# Interface changes in a nanobody designed against an RlpA-like protein

The target is an RlpA-like protein double-psi beta-barrel domain-containing protein from Helotiales.

Target sequence: MTYYEAGLGACGLTNNGTTDKVVALPHVLMGPLSNTNPYCGKTITIKCPSTGKTTTATVVDKCMGCNDYAIDLSNAAFLDLDELAIGRTNATWWFN

Starting nanobody, numbered sequentially along the chain: EVQLVESGGGLVQAGGSLRLSCVASGIGSSTDDMAWYRQPPGNERDWVATIFRENLLYADSVKGRFTVSRDNAKNTLYLQMNSLEPEDTATYYCWDVLNEIWGQGTLVTVSS

Co-folded model of the target and the binder:
Amino acid sequence: MTYYEAGLGACGLTNNGTTDKVVALPHVLMGPLSNTNPYCGKTITIKCPSTGKTTTATVVDKCMGCNDYAIDLSNAAFLDLDELAIGRTNATWWFN
Amino acid sequence: EVQLVESGGGLVQAGGSLRLSCVASGIGSSTDDMAWYRQPPGNERDWVATIFRENLLYADSVKGRFTVSRDNAKNTLYLQMNSLEPEDTATYYCWDVLNEIWGQGTLVTVSS
Repeated sequence: MTYYEAGLGACGLTNNGTTDKVVALPHVLMGPLSNTNPYCGKTITIKCPSTGKTTTATVVDKCMGCNDYAIDLSNAAFLDLDELAIGRTNATWWFN
Repeated sequence: EVQLVESGGGLVQAGGSLRLSCVASGIGSSTDDMAWYRQPPGNERDWVATIFRENLLYADSVKGRFTVSRDNAKNTLYLQMNSLEPEDTATYYCWDVLNEIWGQGTLVTVSS
């Protein structure tokens, strides 16, 4: 997992990444639809194996730079799991 | 390269059932993470269901009626469609998530 500055996302919503626990899912999973993406508004649970911490986040964006199934979290969601200074760490996540 | 071939479509009466198959072949093919989409005549392609790791996700319009499954030994994805309605009439496509590949589609027609 990594983190990003949340704002206007692919789901058409604007989010404040300092307060909102939101996530951008990898583009390969979110798929090629030209209409409203069906994954928008779904929630995921994220576990950080190195810290043992968990959080939940709402899907609001598509991560075009994410390889495979990597996810990109708002600062609020990332900070539940680890320090921002780490930049990138492992995550296990699933749909609720 | 990966290829996806759907089959099992046809004409069925409302309230009936069909089972669709999607066979994956080629180097690097798998049925690990896949989805079903459908395109009703004259309309845009819509999401139907996804199998992603241990998660099974369904569109609200099909939840409780459709079941996605896979048989990794046969490299095949299935869609069991029960209680079919005329609104389910569409060409059904499978989608390989990591390879970003569509199948050719199989037509399902539900008559009233």

All structures and binding changes described here are computational predictions, not measurements.

## CDR2 and the target's aromatic residues

The first step makes the R53M/N55I variant, which is predicted to bind more weakly than the starting design. Originally, binder R53 lies against target Y69 and hydrogen-bonds to the backbone of target W93, while binder N55 touches target F95 and bonds to its backbone. The variant cannot be placed reliably, perhaps because neither new side chain can form those bonds. The starting design remains the current lead.

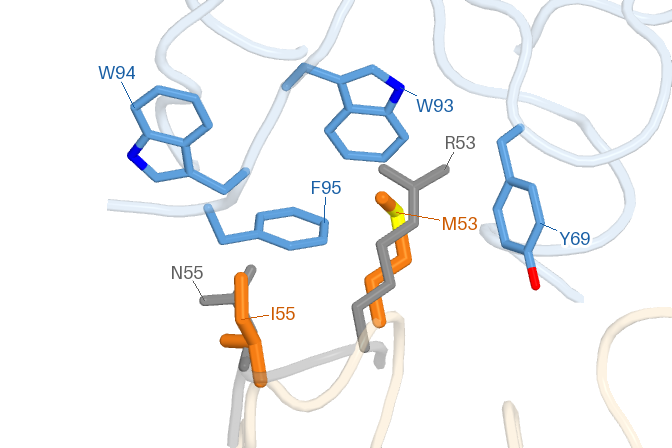
Binder changes R53M and N55I, with old side chains in gray, new ones in orange, and target Y69, W93, W94 and F95 in blue. Dashes in these pictures mark polar contacts in a single prediction; the text counts only contacts that most of the models share.

F52Y in the binder is expected to raise affinity, and it is carried forward. The ring stays against target L29, Y69 and W93, gives up target F95, and gains a hydrogen bond to the backbone of target D68. Nearby, binder L98 reaches target D68, while binder V97 loses target L29 and Y69. Tyrosine plausibly suits a hydrophobic site with a polar rim.

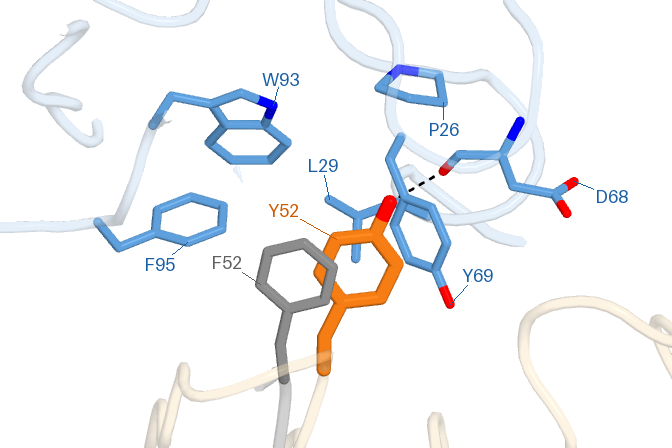
Binder change F52Y among target L29, D68, Y69, W93 and F95.

R53F with N55S seems to diminish predicted affinity, so the current lead stands. Binder F53 makes no lasting contact where arginine meets target Y69. Binder S55 still touches target F95, but lacks the backbone bond and the contact with target W94 that asparagine has in the current lead. Either change could be responsible.

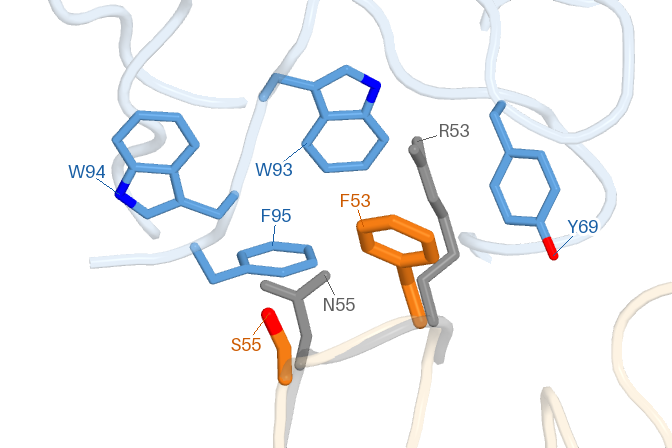
Binder changes R53F and N55S beside target Y69, W93, W94 and F95.

For R53T with N55D, predicted affinity is severely compromised, and the pair is dropped. The changes remove a positive charge and add a negative one where the binder meets target Y69, W94 and F95. No dependable arrangement of the complex emerges, so contacts cannot apportion the loss.

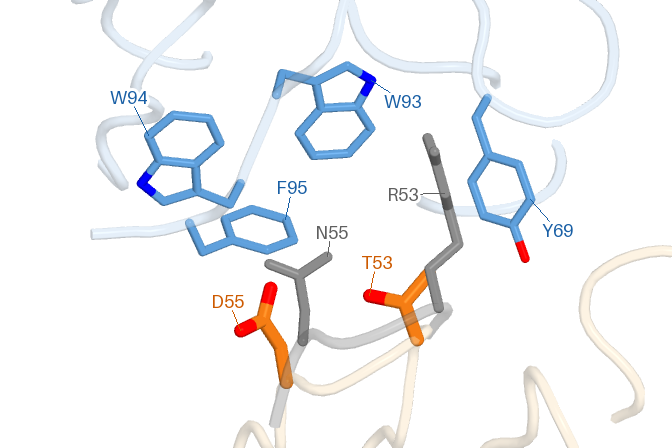
Binder changes R53T and N55D with target Y69, W93, W94 and F95.

For Y52W with W95Y, the prediction is a decline from the current lead, which is retained. Binder W52 keeps target L29, Y69 and W93 and adds target F95, but loses the bond to target D68. Binder Y95, in CDR3, rests on target P32 as tryptophan does. A hydrogen bond from binder E44 to target N35 also disappears. The larger ring at 52 may fit less well, although its effect is not isolated.

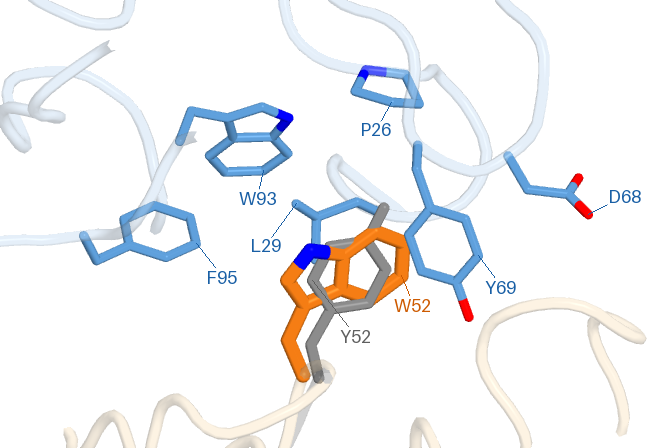
Binder change Y52W among target L29, D68, Y69, W93 and F95.

Swapping in T31V and N55D is predicted to make the nanobody a stronger binder, and both enter the current lead. Binder position 31 has no persistent target contact before or after. Binder D55, like asparagine, touches target W94 and F95 and bonds to the latter's backbone. Binder R53 gains contact with target W93, while the bond from binder E44 to target N35 is lost. These contacts do not clearly explain the gain or assign it to either change. However, the tolerance of aspartate here suggests that R53T is the harmful member of the earlier R53T/N55D pair.

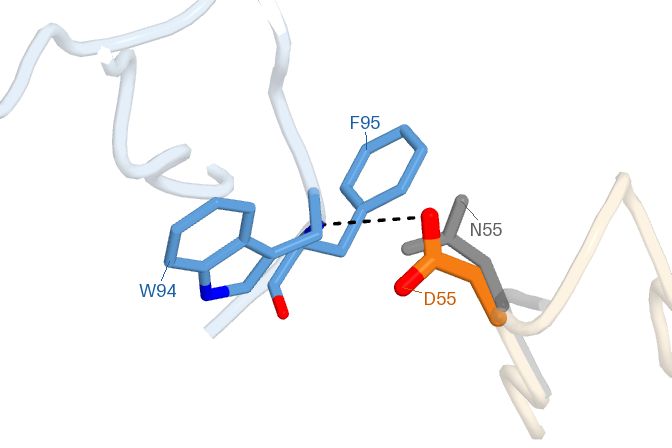
Binder change N55D beside target W94 and F95.

## CDR2 and its neighbours in CDR1 and CDR3

The L57F/V97L variant is predicted to be a far weaker binder than the current lead and is set aside. Binder position 57 keeps target F95 but trades target Y39 for L29, while position 97 keeps target V28 and loses L29. The nanobody shifts, bringing its Y37 against target P32 and its Y52 against target V28 and D68. Binder D33 loses its bond and packing with target Y69, and binder W47 leaves target K42. The extra bulk may push the surfaces out of register.

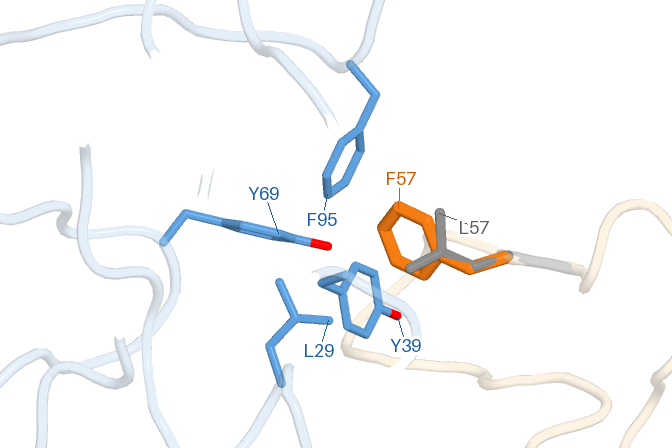
Binder change L57F near target L29, Y39, Y69 and F95, with the old binder superimposed on the new pose.

D33S with D55I is expected to lower affinity sharply, and neither is kept. In the current lead, binder D33 hydrogen-bonds to target Y69 and binder D55 to the backbone of target F95. The variant has no trustworthy placement. Serine may be too short to replace D33, and isoleucine has no polar group to replace that of D55.

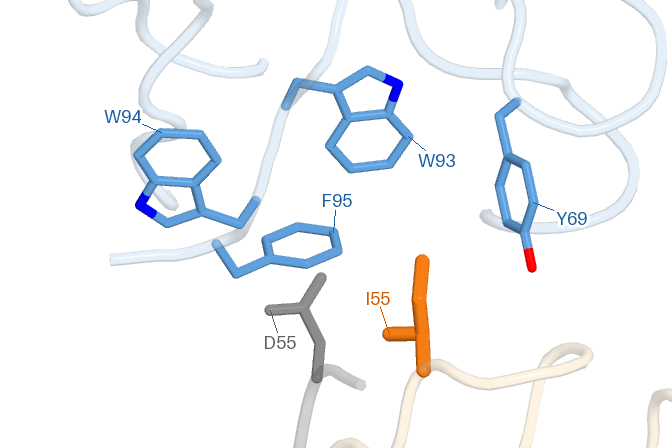
Binder change D55I with target Y69, W93, W94 and F95.

Y52F with D55N seems to diminish modelled affinity greatly, leaving the current lead in place. Binder F52 regains target F95 but loses the bond to target D68, and binder N55 keeps its backbone bond but loses target W94. Binder R53 no longer packs against target Y69 and W93, although binder V97 and L98 now reach that tyrosine. Because this variant is simply the starting design with T31V, valine alone appears unable to account for the progress so far.

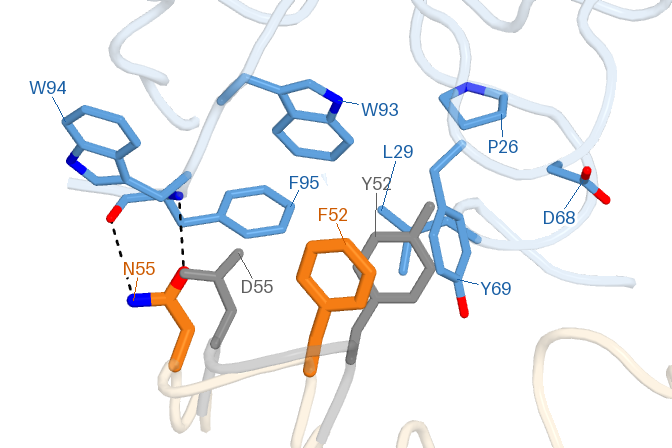
Binder changes Y52F and D55N with target L29, D68, Y69, W93, W94 and F95.

With D55G, predicted affinity is badly compromised, and the change is discarded. Glycine removes the side chain that meets target W94 and F95, and the complex can no longer be modelled with confidence. This single change shows that binder position 55 matters, probably through those contacts, though added loop flexibility could contribute.

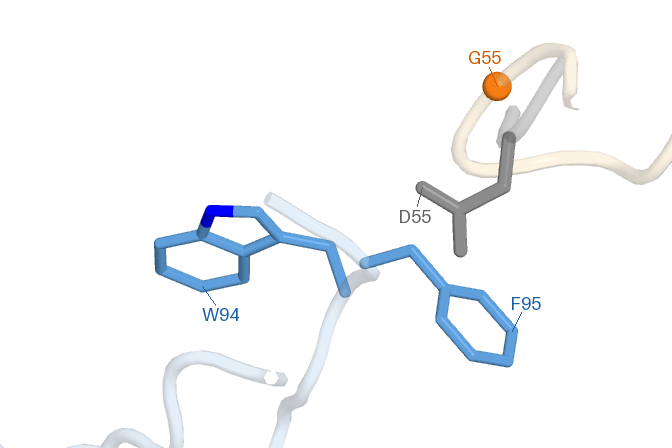
Binder change D55G beside target W94 and F95.

For Y52I with D55L, the prediction is a steep decline from the current lead, which stays unchanged. Isoleucine removes the aromatic ring lying among target L29, Y69 and W93, along with the hydroxyl. Leucine resembles aspartate in shape but offers no side-chain hydrogen bond to the backbone of target F95. Both losses are plausible causes, but the variant's position on the target is uncertain.

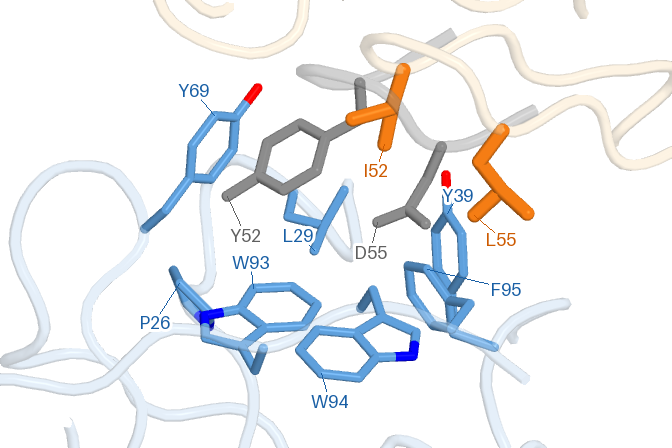
Binder changes Y52I and D55L with target L29, Y39, Y69, W93, W94 and F95.

Swapping in D33R and R53L is predicted to leave a much weaker binder, so neither is adopted. The first puts a long, positive side chain where a short, acidic one bonds to target Y69. The second removes an arginine that touches target Y69 and W93 and bonds to the latter's backbone. Without a reliable structure of this complex, lost polar contacts remain only a likely explanation.

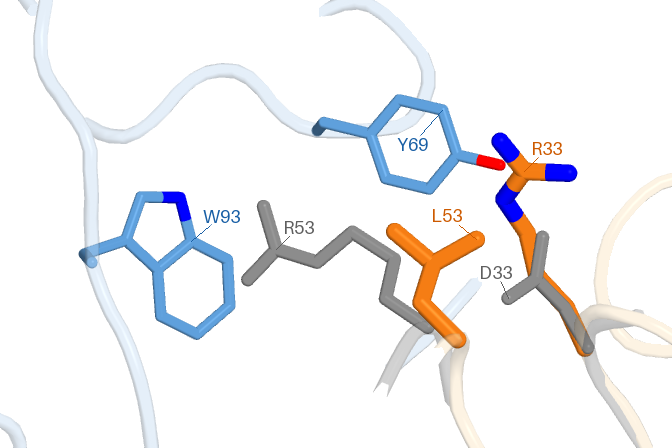
Binder changes D33R and R53L near target Y69 and W93, with the variant superimposed on the earlier design's pose.

The D33T/D55S variant is predicted to bind far more weakly than the current lead and is not retained. Small hydroxyl side chains replace the aspartates that bond to target Y69 and F95, and no convincing binding orientation results. Polarity alone appears insufficient at one or both positions, where reach or charge may also matter.

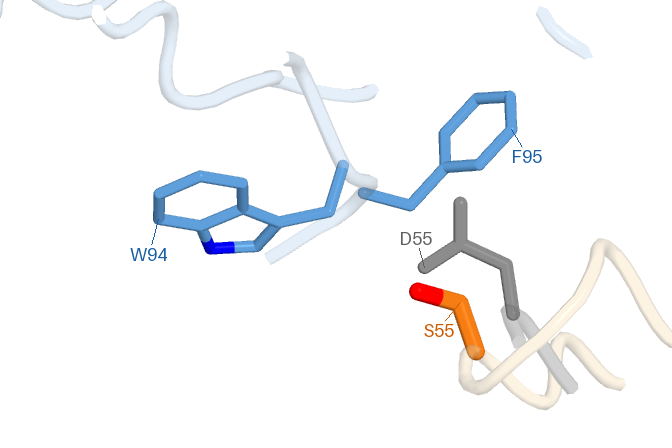
Binder change D55S beside target W94 and F95.

D55G with W95V is expected to lower affinity greatly, and the pair is dropped. Besides removing binder D55, it shrinks the broad binder side chain that covers target P32. The resulting placement is too uncertain to interpret. Since D55G alone gives a large predicted loss, this step says little about valine at 95.

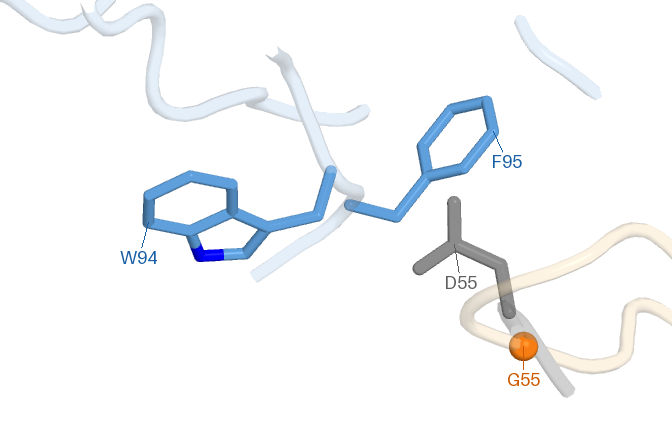
Binder change D55G with target W94 and F95.

## The target's helix and C-terminal strand

V97I with L98P seems to enhance predicted affinity, and both join the current lead. Binder I97 keeps valine's contacts with V28 and L29 on the target's helix. Binder P98 gives up leucine's contact with target D68 and only grazes target V28. Isoleucine may fill the space better, or proline may stiffen CDR3, but the contacts do not settle the matter. Binder Y52 also loses its bond to target D68, so that bond appears dispensable in this setting.

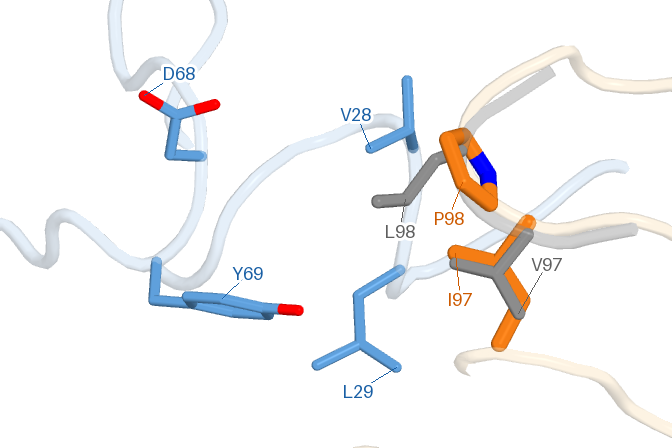
Binder changes V97I and L98P near target V28, L29, D68 and Y69.

With D55S, predicted affinity is compromised, and aspartate is retained. Binder S55 still touches target F95 and bonds to its backbone, but no longer reaches target W94. The backbone bond therefore seems to be only part of aspartate's contribution, with its reach or charge supplying the rest.

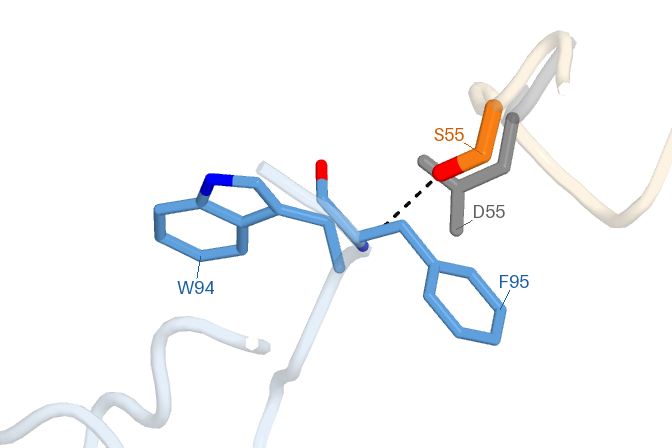
Binder change D55S next to target W94 and F95.

## The interface as a whole

The best design carries T31V, F52Y, N55D, V97I and L98P. It is predicted to bind far better than the starting nanobody, and its interface is modelled with moderate confidence.

Final sequence: EVQLVESGGGLVQAGGSLRLSCVASGIGSSVDDMAWYRQPPGNERDWVATIYREDLLYADSVKGRFTVSRDNAKNTLYLQMNSLEPEDTATYYCWDIPNEIWGQGTLVTVSS

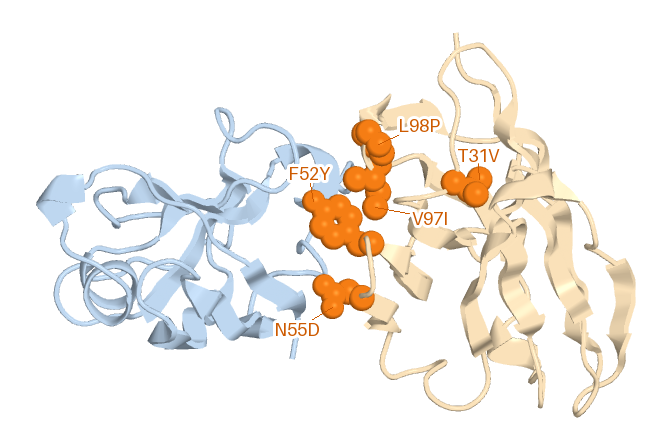
The final complex, with the target in pale blue, the binder in pale orange, and side chains that differ from the start as orange spheres.

The predictions favor a binder whose CDR2 combines aromatic packing with hydrogen bonds to the target's strand backbone. Tyrosine at binder position 52 sits among target L29, Y69 and W93. Aspartate at 55 engages target W94 and F95, outperforming serine and especially glycine. Single changes support both preferences. Binder R53, against target Y69 and W93, and binder D33, bonded to target Y69, also appear worth keeping, although that evidence comes from paired changes.

Around this core, the predictions favor moderately sized aliphatic side chains: binder L57 against target Y39 and F95, and binder I97, together with P98, at the target's helix. Binder Y37, W95 and W102 surround target P32, binder W47 meets target P38 and K42, and binder T50 bonds to target Y39, but none of these is tested alone. The changes to avoid are shortening position 55 and, on the weaker evidence of pairs, making it hydrophobic, replacing D33 or R53, placing tryptophan or isoleucine at 52, and enlarging 57 and 97 together.